User: The target is a dinitrogenase iron-molybdenum cofactor biosynthesis protein from the Asgard group.

Target sequence: MKIAFPTTSANGLDATIYEHFGRARTFVIVDTKSNEVQNVDNTSEHFGGKQAPPFFLKGLGVTTLICKGLGRKAIVYFEQIGIDVYLTQNNSVKDALSAYKEDKLTLATERDSCKEGRHH

Starting nanobody, numbered sequentially: QVQLQESGGGLVQSGGSLRLSCAASRNISDLATVGWYRQAPGNQRELVASILGVDIINYVDSVKGRFTISRDIAENTVYLQMNSLNPEDTAVYYCKGDYFDGDDIEDYWGKGTQVTVSS

The two are predicted to dock like this:
């Protein structure tokens, strides 16, 4: 499977995760089958591309996004197009990937965000 | 701020056709979802047709086979071709665009265009 991280620079596993998914200039893509790590320029519509950022990632074969924050409608949208979203407090791709593999990250869902007492 | 402007409405006899256009001020390649909705007097606004992402198209059952939603990226416009119109299609038709805005999605509505189908 392919996991995407929005990053501040093209530094593979050492890259810093950027706080704003849709404005990241680069993504790091990790293929868990091959263990390959790619740096990919963000060529979505925001940066002159032809597609909104979620479909840009879908076109790359991404099935999981690990980021620091994402709005509730965007989480639902990713779910609809088959991309699972995990939220991390880790700053580097390496640390976030390790936390994901150790099941320390929580899958983001609209239910976790919308109907529990967390809306107060 | 995104602006959506519908056009192409009017009066048409039963069995006739109309083509609605929705011109957008922001590149429609940015759309997460775009759709046409309609509202007749005294009723709630209802979905008519939508495009999710690039090519996932949905229609409400009452318009299947008669209406076609499409888009033209070069003209930055979304269309609704309406064929075999009947008086029950009489409504104000609205374009809705859901744009990805960085970390979330923002939705925008046009002001609507009137479609009136006479018997």
């Amino acid at each position: 499977m392919k996991i995407a991280f929005p990053t501040t620079s093209a530094n593979g596993l050492d890259a810093t995760i950027y706080e704003h998914f849709g404005r990241a200039r680069t993504f790091v893509i990790v293929d868990t089958k091959s263990n390959e790590v790619q740096n990919v320029d963000n060529t979505s519509e925001h940066f002159g591309g032809k597609q909104a950022p979620p479909f840009f990632l879908k076109g790359l074969g991404v099935t999981t996004l690990i980021c620091k924050g994402l709005g509730r409608k965007a989480i639902v949208y990713f779910e609809q197009i088959g991309i699972d979203v995990y939220l991390t407090q880790n700053n580097s791709v390496k640390d976030a990937l390790s936390a994901y593999k150790e099941d320390k990250l929580t899958l983001a869902t609209e239910r976790d965000s919308c109907k529990e007492g967390r809306h107060h | 701020q995104v602006q959506l402007q519908e056009s192409g409405g009017g009066l048409v006899q039963s069995g006739g056709s109309l083509r609605l256009s929705c011109a957008a001020s922001r590149n429609i390649s940015d759309l997460a979802t775009v759709g046409w909705y309609r509202q007749a007097p005294g009723n709630q606004r209802e979905l008519v047709a939508s495009i999710l992402g690039v090519d996932i198209i949905n229609y409400v059952d009452s318009v299947k086979g008669r209406f076609t939603i499409s888009r033209d990226i070069a003209e930055n416009t979304v269309y609704l071709q309406m064929n075999s119109l009947n008086p029950e299609d009489t409504a104000v038709y609205y374009c809705k665009g859901d744009y990805f805005d960085g970390d979330d999605i923002e939705d925008y509505w046009g002001k609507g265009t009137q479609v009136t189908v006479s018997s």

All structures and outcomes here are computed predictions, not measurements. What does S29→L in the nanobody's CDR1 do?

Expert: It ranks about the same, so the starting design remains the running best. Serine grazes target Q51 and A52, while leucine rests against K50 and forms a backbone hydrogen bond with A52. Binder D103 loses its bond to the target's F21 backbone, possibly offsetting this.

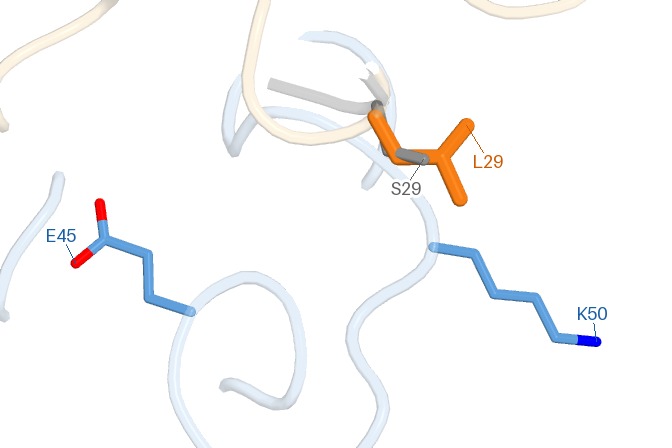
S29→L near target E45 and K50, with the old side chain gray, the new one orange and target residues blue. Here and below, any dashes link polar atoms that lie close in one sampled model; only those that persist from model to model count as bonds in the text.

User: What about D103→G, I105→W and D107→Q in CDR3?

Expert: They bring a large predicted loss. Originally, D103 hydrogen-bonds to target H20, F21 and G71, I105 lies against target K73, A74 and Y77, and D107 forms a salt bridge with K73. The mutant cannot be placed reliably, and no single substitution can be blamed.

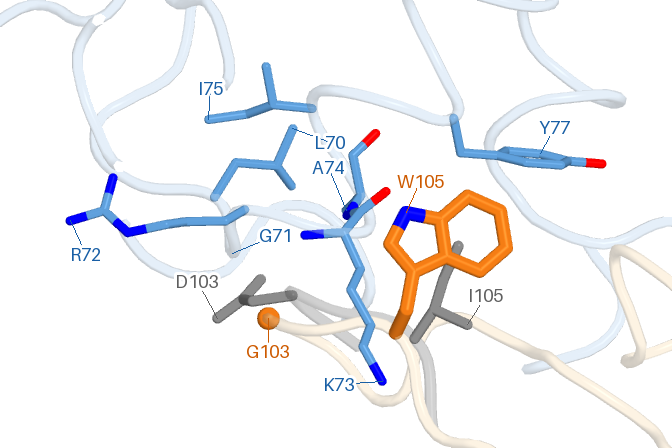
D103→G and I105→W laid onto the earlier pose, beside target G71, K73, A74 and Y77.

User: And D30→K, L52→D and D104→I, one in each CDR?

Expert: This mutant ranks far worse. Binder D30 only skims the target, but L52 contacts target Y77, and D104 hydrogen-bonds to the target backbone at K73 and A74. The new pose is uncertain, though isoleucine's side chain cannot make those bonds and aspartate may suit the aromatic neighbor poorly.

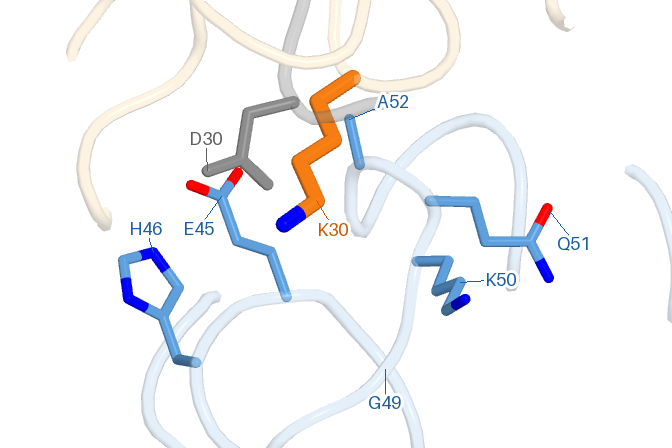
D30→K near target E45, H46 and A52.

User: How does G102→P in CDR3 fare?

Expert: It is expected to hurt. Glycine lightly brushes target F21 and G22, and the mutant has no dependable placement. Proline may restrict the loop's shape unfavorably.

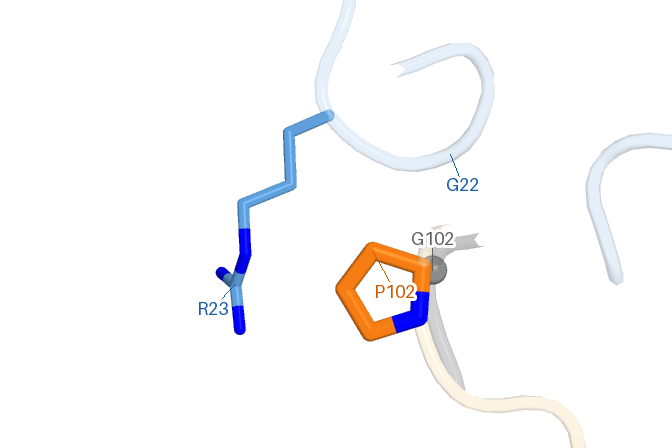
G102→P beside target G22 and R23.

User: What if CDR3 takes D98→E and D107→E?

Expert: Predicted binding is essentially unchanged, and neither is kept. Position 98 makes no consistent contact either way, while E107 preserves the salt bridge to target K73. Added contacts from binder L52 to target Q80 and binder F100 to target A74 bring no clear benefit.

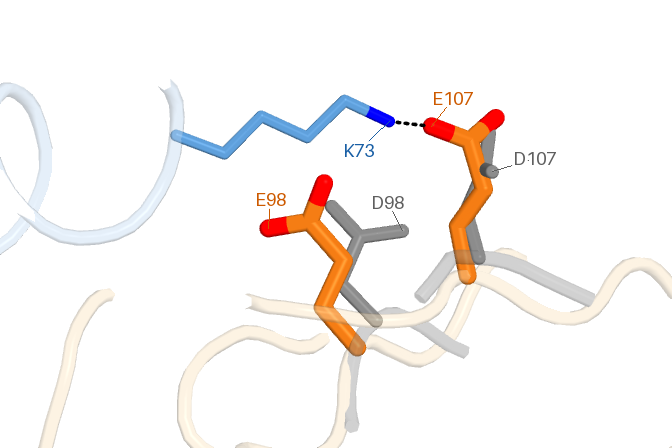
D98→E and D107→E with target K73.

User: What about F100→M and I105→L in the same loop?

Expert: The pair is predicted to improve binding and becomes the running best. M100 keeps phenylalanine's contacts with target F21 and P54 and adds A74. L105, like isoleucine, meets target K73, A74 and Y77. In CDR2, L52 now reaches target Q80, and I56 reaches target I81. The reshaped hydrophobic side chains may seat the nanobody better, though their contributions are not separated.

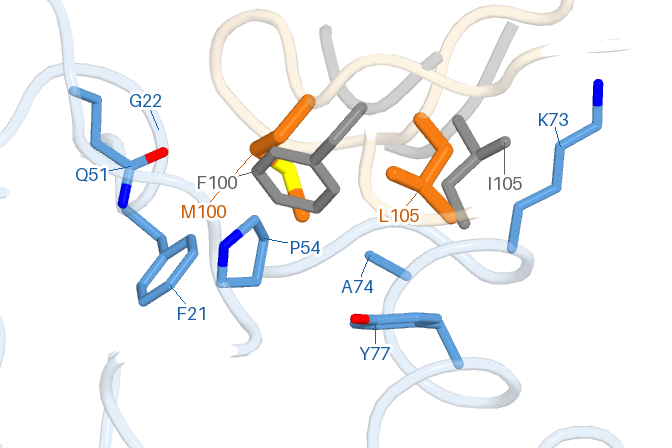
F100→M and I105→L among target F21, P54, K73, A74 and Y77.

User: From there, what do S29→L, M100→F and D107→E do?

Expert: They give a poorer predicted binder. Position 29 stays marginal, and the salt bridge to target K73 persists. F100 keeps methionine's partners and adds target G22 and P53, so lost contacts do not explain the result. The other substitutions appeared in neutral mutants, which hints that methionine fits better here.

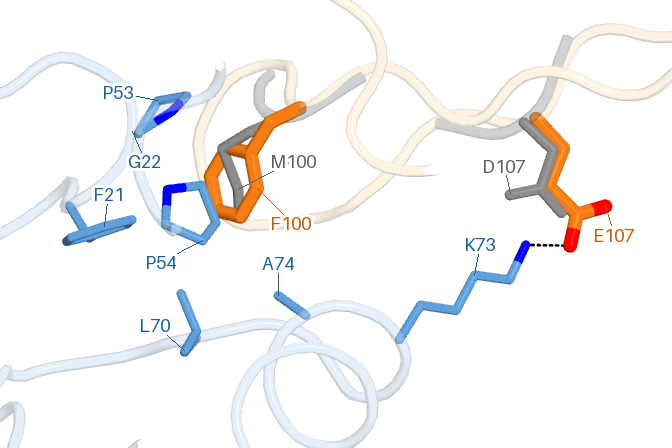
M100→F and D107→E with target F21, G22, P53, P54 and K73.

User: How about L52→I in CDR2, with Y99→H and L105→Q in CDR3?

Expert: These are predicted to impair binding greatly. Beforehand, L52 lies against target Y77, Q80 and I81, L105 also meets Y77, and Y99 just grazes target K50. The mutant's pose is unresolved, but disturbing both leucines may spoil the hydrophobic fit along the target helix.

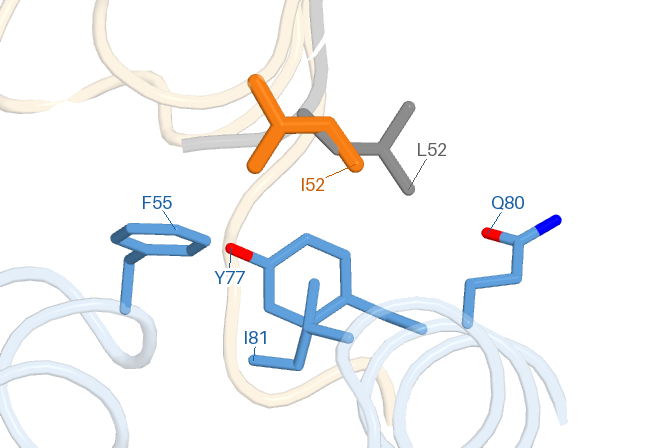
L52→I laid onto the earlier pose, near target F55, Y77, Q80 and I81.

User: And I56→T in CDR2 with L105→P?

Expert: That ranks far worse. I56 normally contacts target I81, and L105 covers target K73, A74 and Y77. No trustworthy pose emerges. Threonine offers less hydrophobic surface and proline may distort CDR3, so either could contribute.

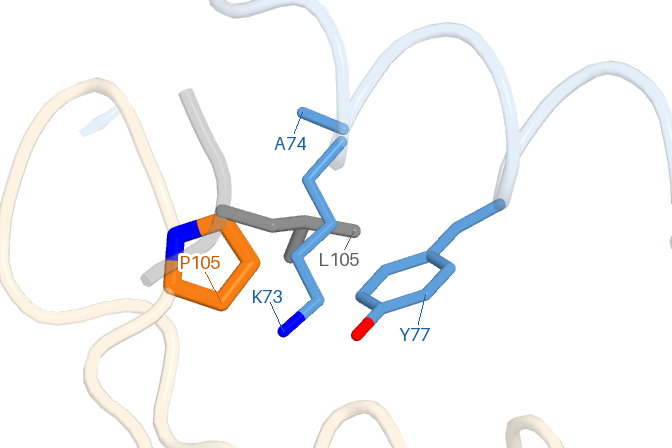
L105→P beside target K73, A74 and Y77.

User: What happens with D55→Y and I56→L in CDR2?

Expert: The result is a predicted loss. Tyrosine leans on target F55, which aspartate hardly reaches, and L56 adds F55 while retaining target I81. These extra contacts leave the loss unexplained.

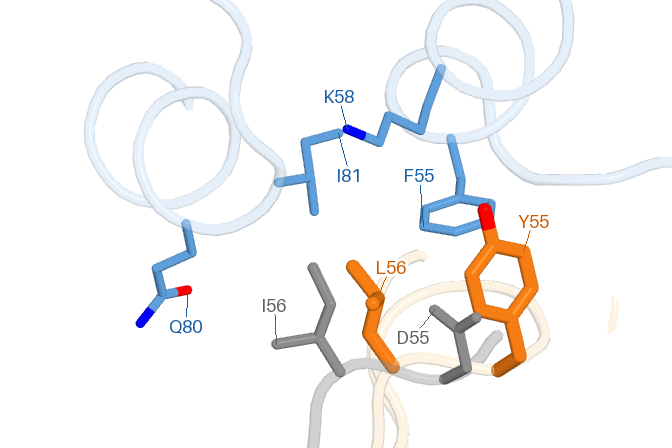
D55→Y and I56→L near target F55, K58 and I81.

User: What does D104→N in CDR3 do alone?

Expert: It is expected to hurt. Aspartate nestles against target G71 and K73 and hydrogen-bonds to the K73 and A74 backbone, whereas asparagine only brushes G71. Backbone NH groups at the start of a helix welcome negative charge, which may explain why a neutral residue of similar size falls short.

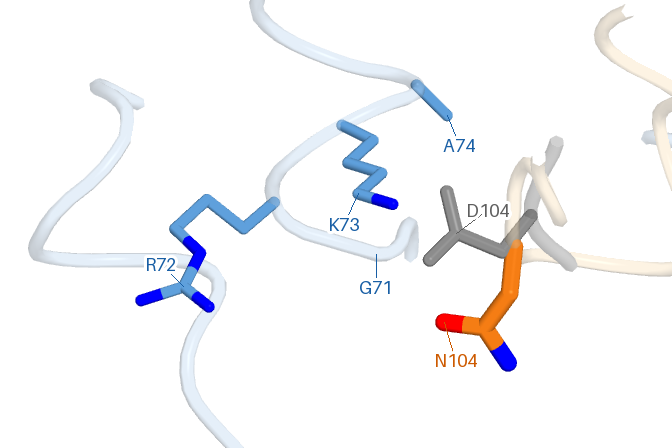
D104→N beside target G71, R72, K73 and A74.

User: What about S29→L and T33→A in CDR1, with G102→E?

Expert: This mutant ranks better and becomes the running best. E102 keeps glycine's backbone hydrogen bond with target G22, adds one with F21, and lies against H20 and R23. Binder L29 stays peripheral, and A33 largely gives up threonine's contact with target Y77. Target E45 gains a salt bridge with binder R26, but also sits against the like-charged binder D30. E102 is a plausible contributor, although no mutant isolates it.

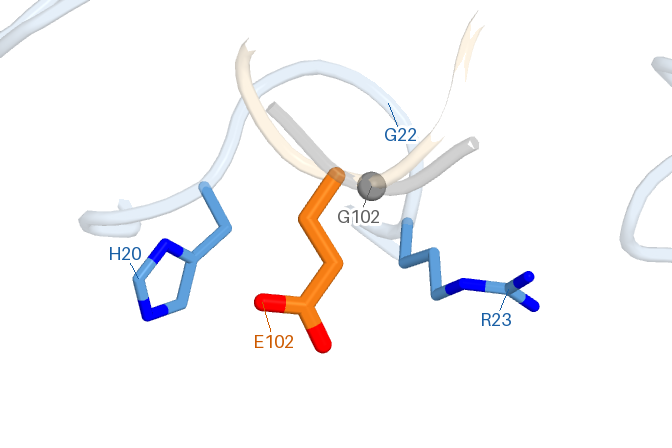
G102→E with target H20, G22 and R23.

User: How do L29→Y and D104→A compare with that?

Expert: The predicted loss is large. Neither new residue holds a steady contact, so L29's faint touches and D104's bonds to the target backbone disappear. Binder Y99 and M100 also lose contacts, although D103 regains its bond to target F21. Given the asparagine result, removing D104 is the likelier cause.

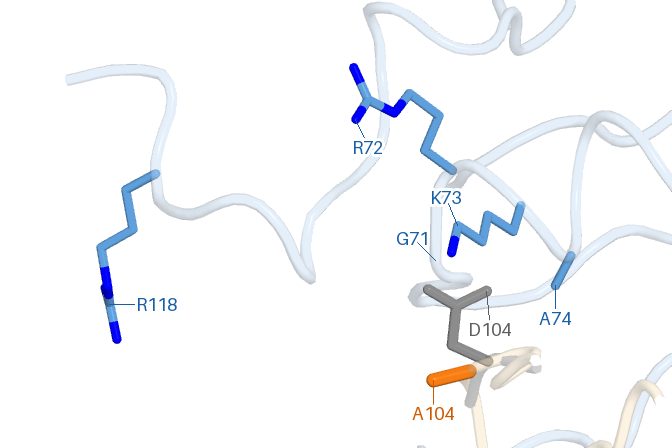
D104→A near target G71, R72, K73 and A74.

User: And A32→K in CDR1 with Y99→R?

Expert: They make a poorer predicted binder. A32 touches target Y77 and hydrogen-bonds to it through its own backbone, while Y99 bonds to target E45 and H46. The mutant adopts a different pose, with K32 salt-bridging to E45 and R99 lacking a stable partner. That bridge apparently cannot replace the old arrangement.

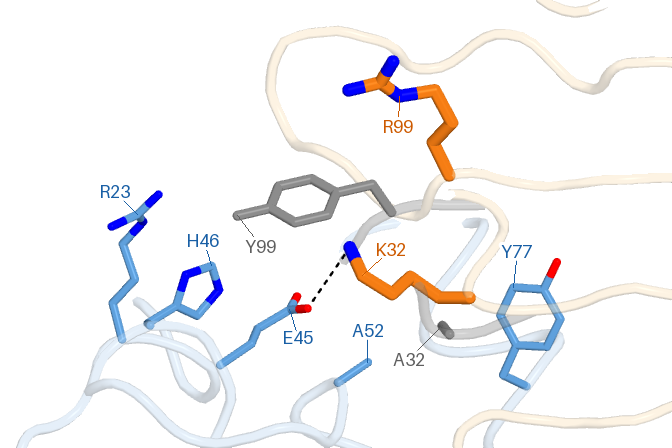
A32→K and Y99→R with target E45, H46 and Y77.

User: What about A32→Q with V54→M in CDR2?

Expert: The pair ranks worse. Q32 retains the interactions with target Y77 and adds P54, and M54 meets target F55 as valine does. Binder E102 gains a hydrogen bond to target H20, while binder R26 and D30 leave target E45. These contacts offer no clear cause.

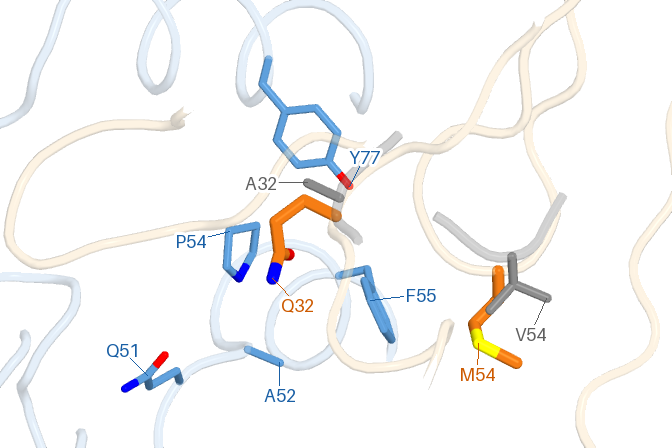
A32→Q and V54→M near target P54, F55 and Y77.

User: What does D101→G in CDR3 do?

Expert: It is expected to help, and becomes the running best. D101's salt bridge to target R23 goes, and glycine only skims target G22. However, binder E102 takes over that bridge and hydrogen-bonds to target H20, while M100 gains contact with G22. Binder R26 and D30 leave target E45. Glycine may let the loop settle with less crowding of negative charges.

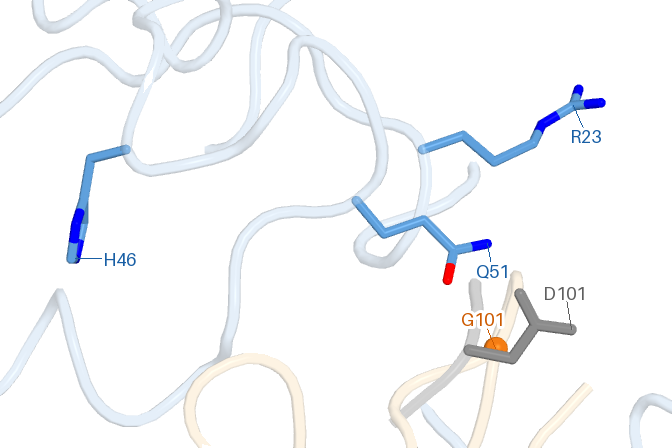
D101→G near target R23, H46 and Q51.

User: And G53→L in CDR2 with D103→V?

Expert: Together they are predicted to impair binding sharply. V103 keeps the backbone bond with target G71 but loses aspartate's hydrogen bond and contact with target H20. L53 presses on target F55, which glycine only grazes, and binder V54 gains target K58 and I81. Losing H20 or crowding CDR2 could be responsible.

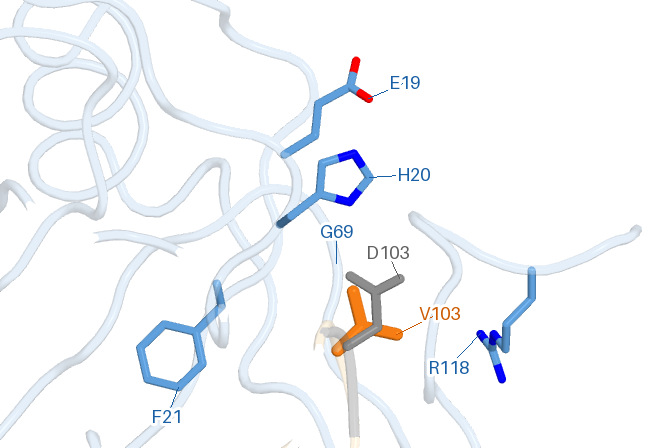
D103→V beside target E19, H20 and F21.

User: Which design is best overall, and what does this target want?

Expert: The best carries S29→L, T33→A, F100→M, D101→G, G102→E and I105→L. It ranks far better than the start, with a confidently predicted interface.

Its sequence: QVQLQESGGGLVQSGGSLRLSCAASRNILDLAAVGWYRQAPGNQRELVASILGVDIINYVDSVKGRFTISRDIAENTVYLQMNSLNPEDTAVYYCKGDYMGEDDLEDYWGKGTQVTVSS

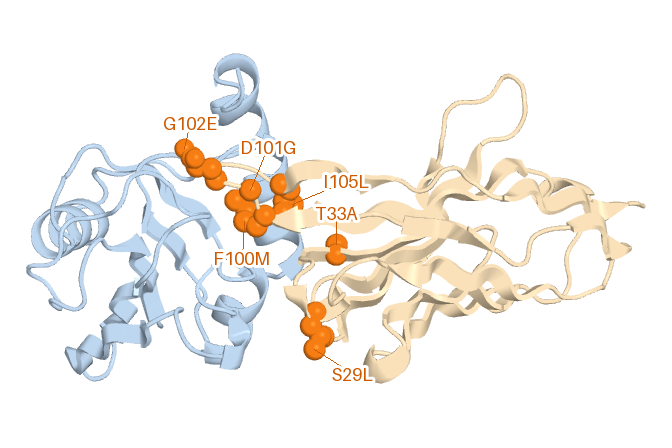
The final complex, with the target pale blue, the binder pale orange and side chains that differ from the start as orange spheres.

The predictions favor precisely placed acidic residues in CDR3: E102 facing target H20 and R23, D103 bonding to H20, and D104 holding the target backbone from R72 to A74. Binder position 107 pairs with target K73 as either aspartate or glutamate, while 101 does better as glycine than aspartate.

They also favor hydrophobic contacts: M100 on target F21, P54 and A74, L105 and L52 around target Y77, V54 on target F55, and I56 on target I81. A small binder A32 adds a backbone bond to Y77.

The clearest things to avoid are neutralizing D104 and putting proline at 102. Mutants with bulkier residues at 32 or 53, polar residues at 52, 56 or 105, or no aspartate at 103 also rank worse, though each carries other substitutions. Extra contacts alone do not ensure a predicted gain.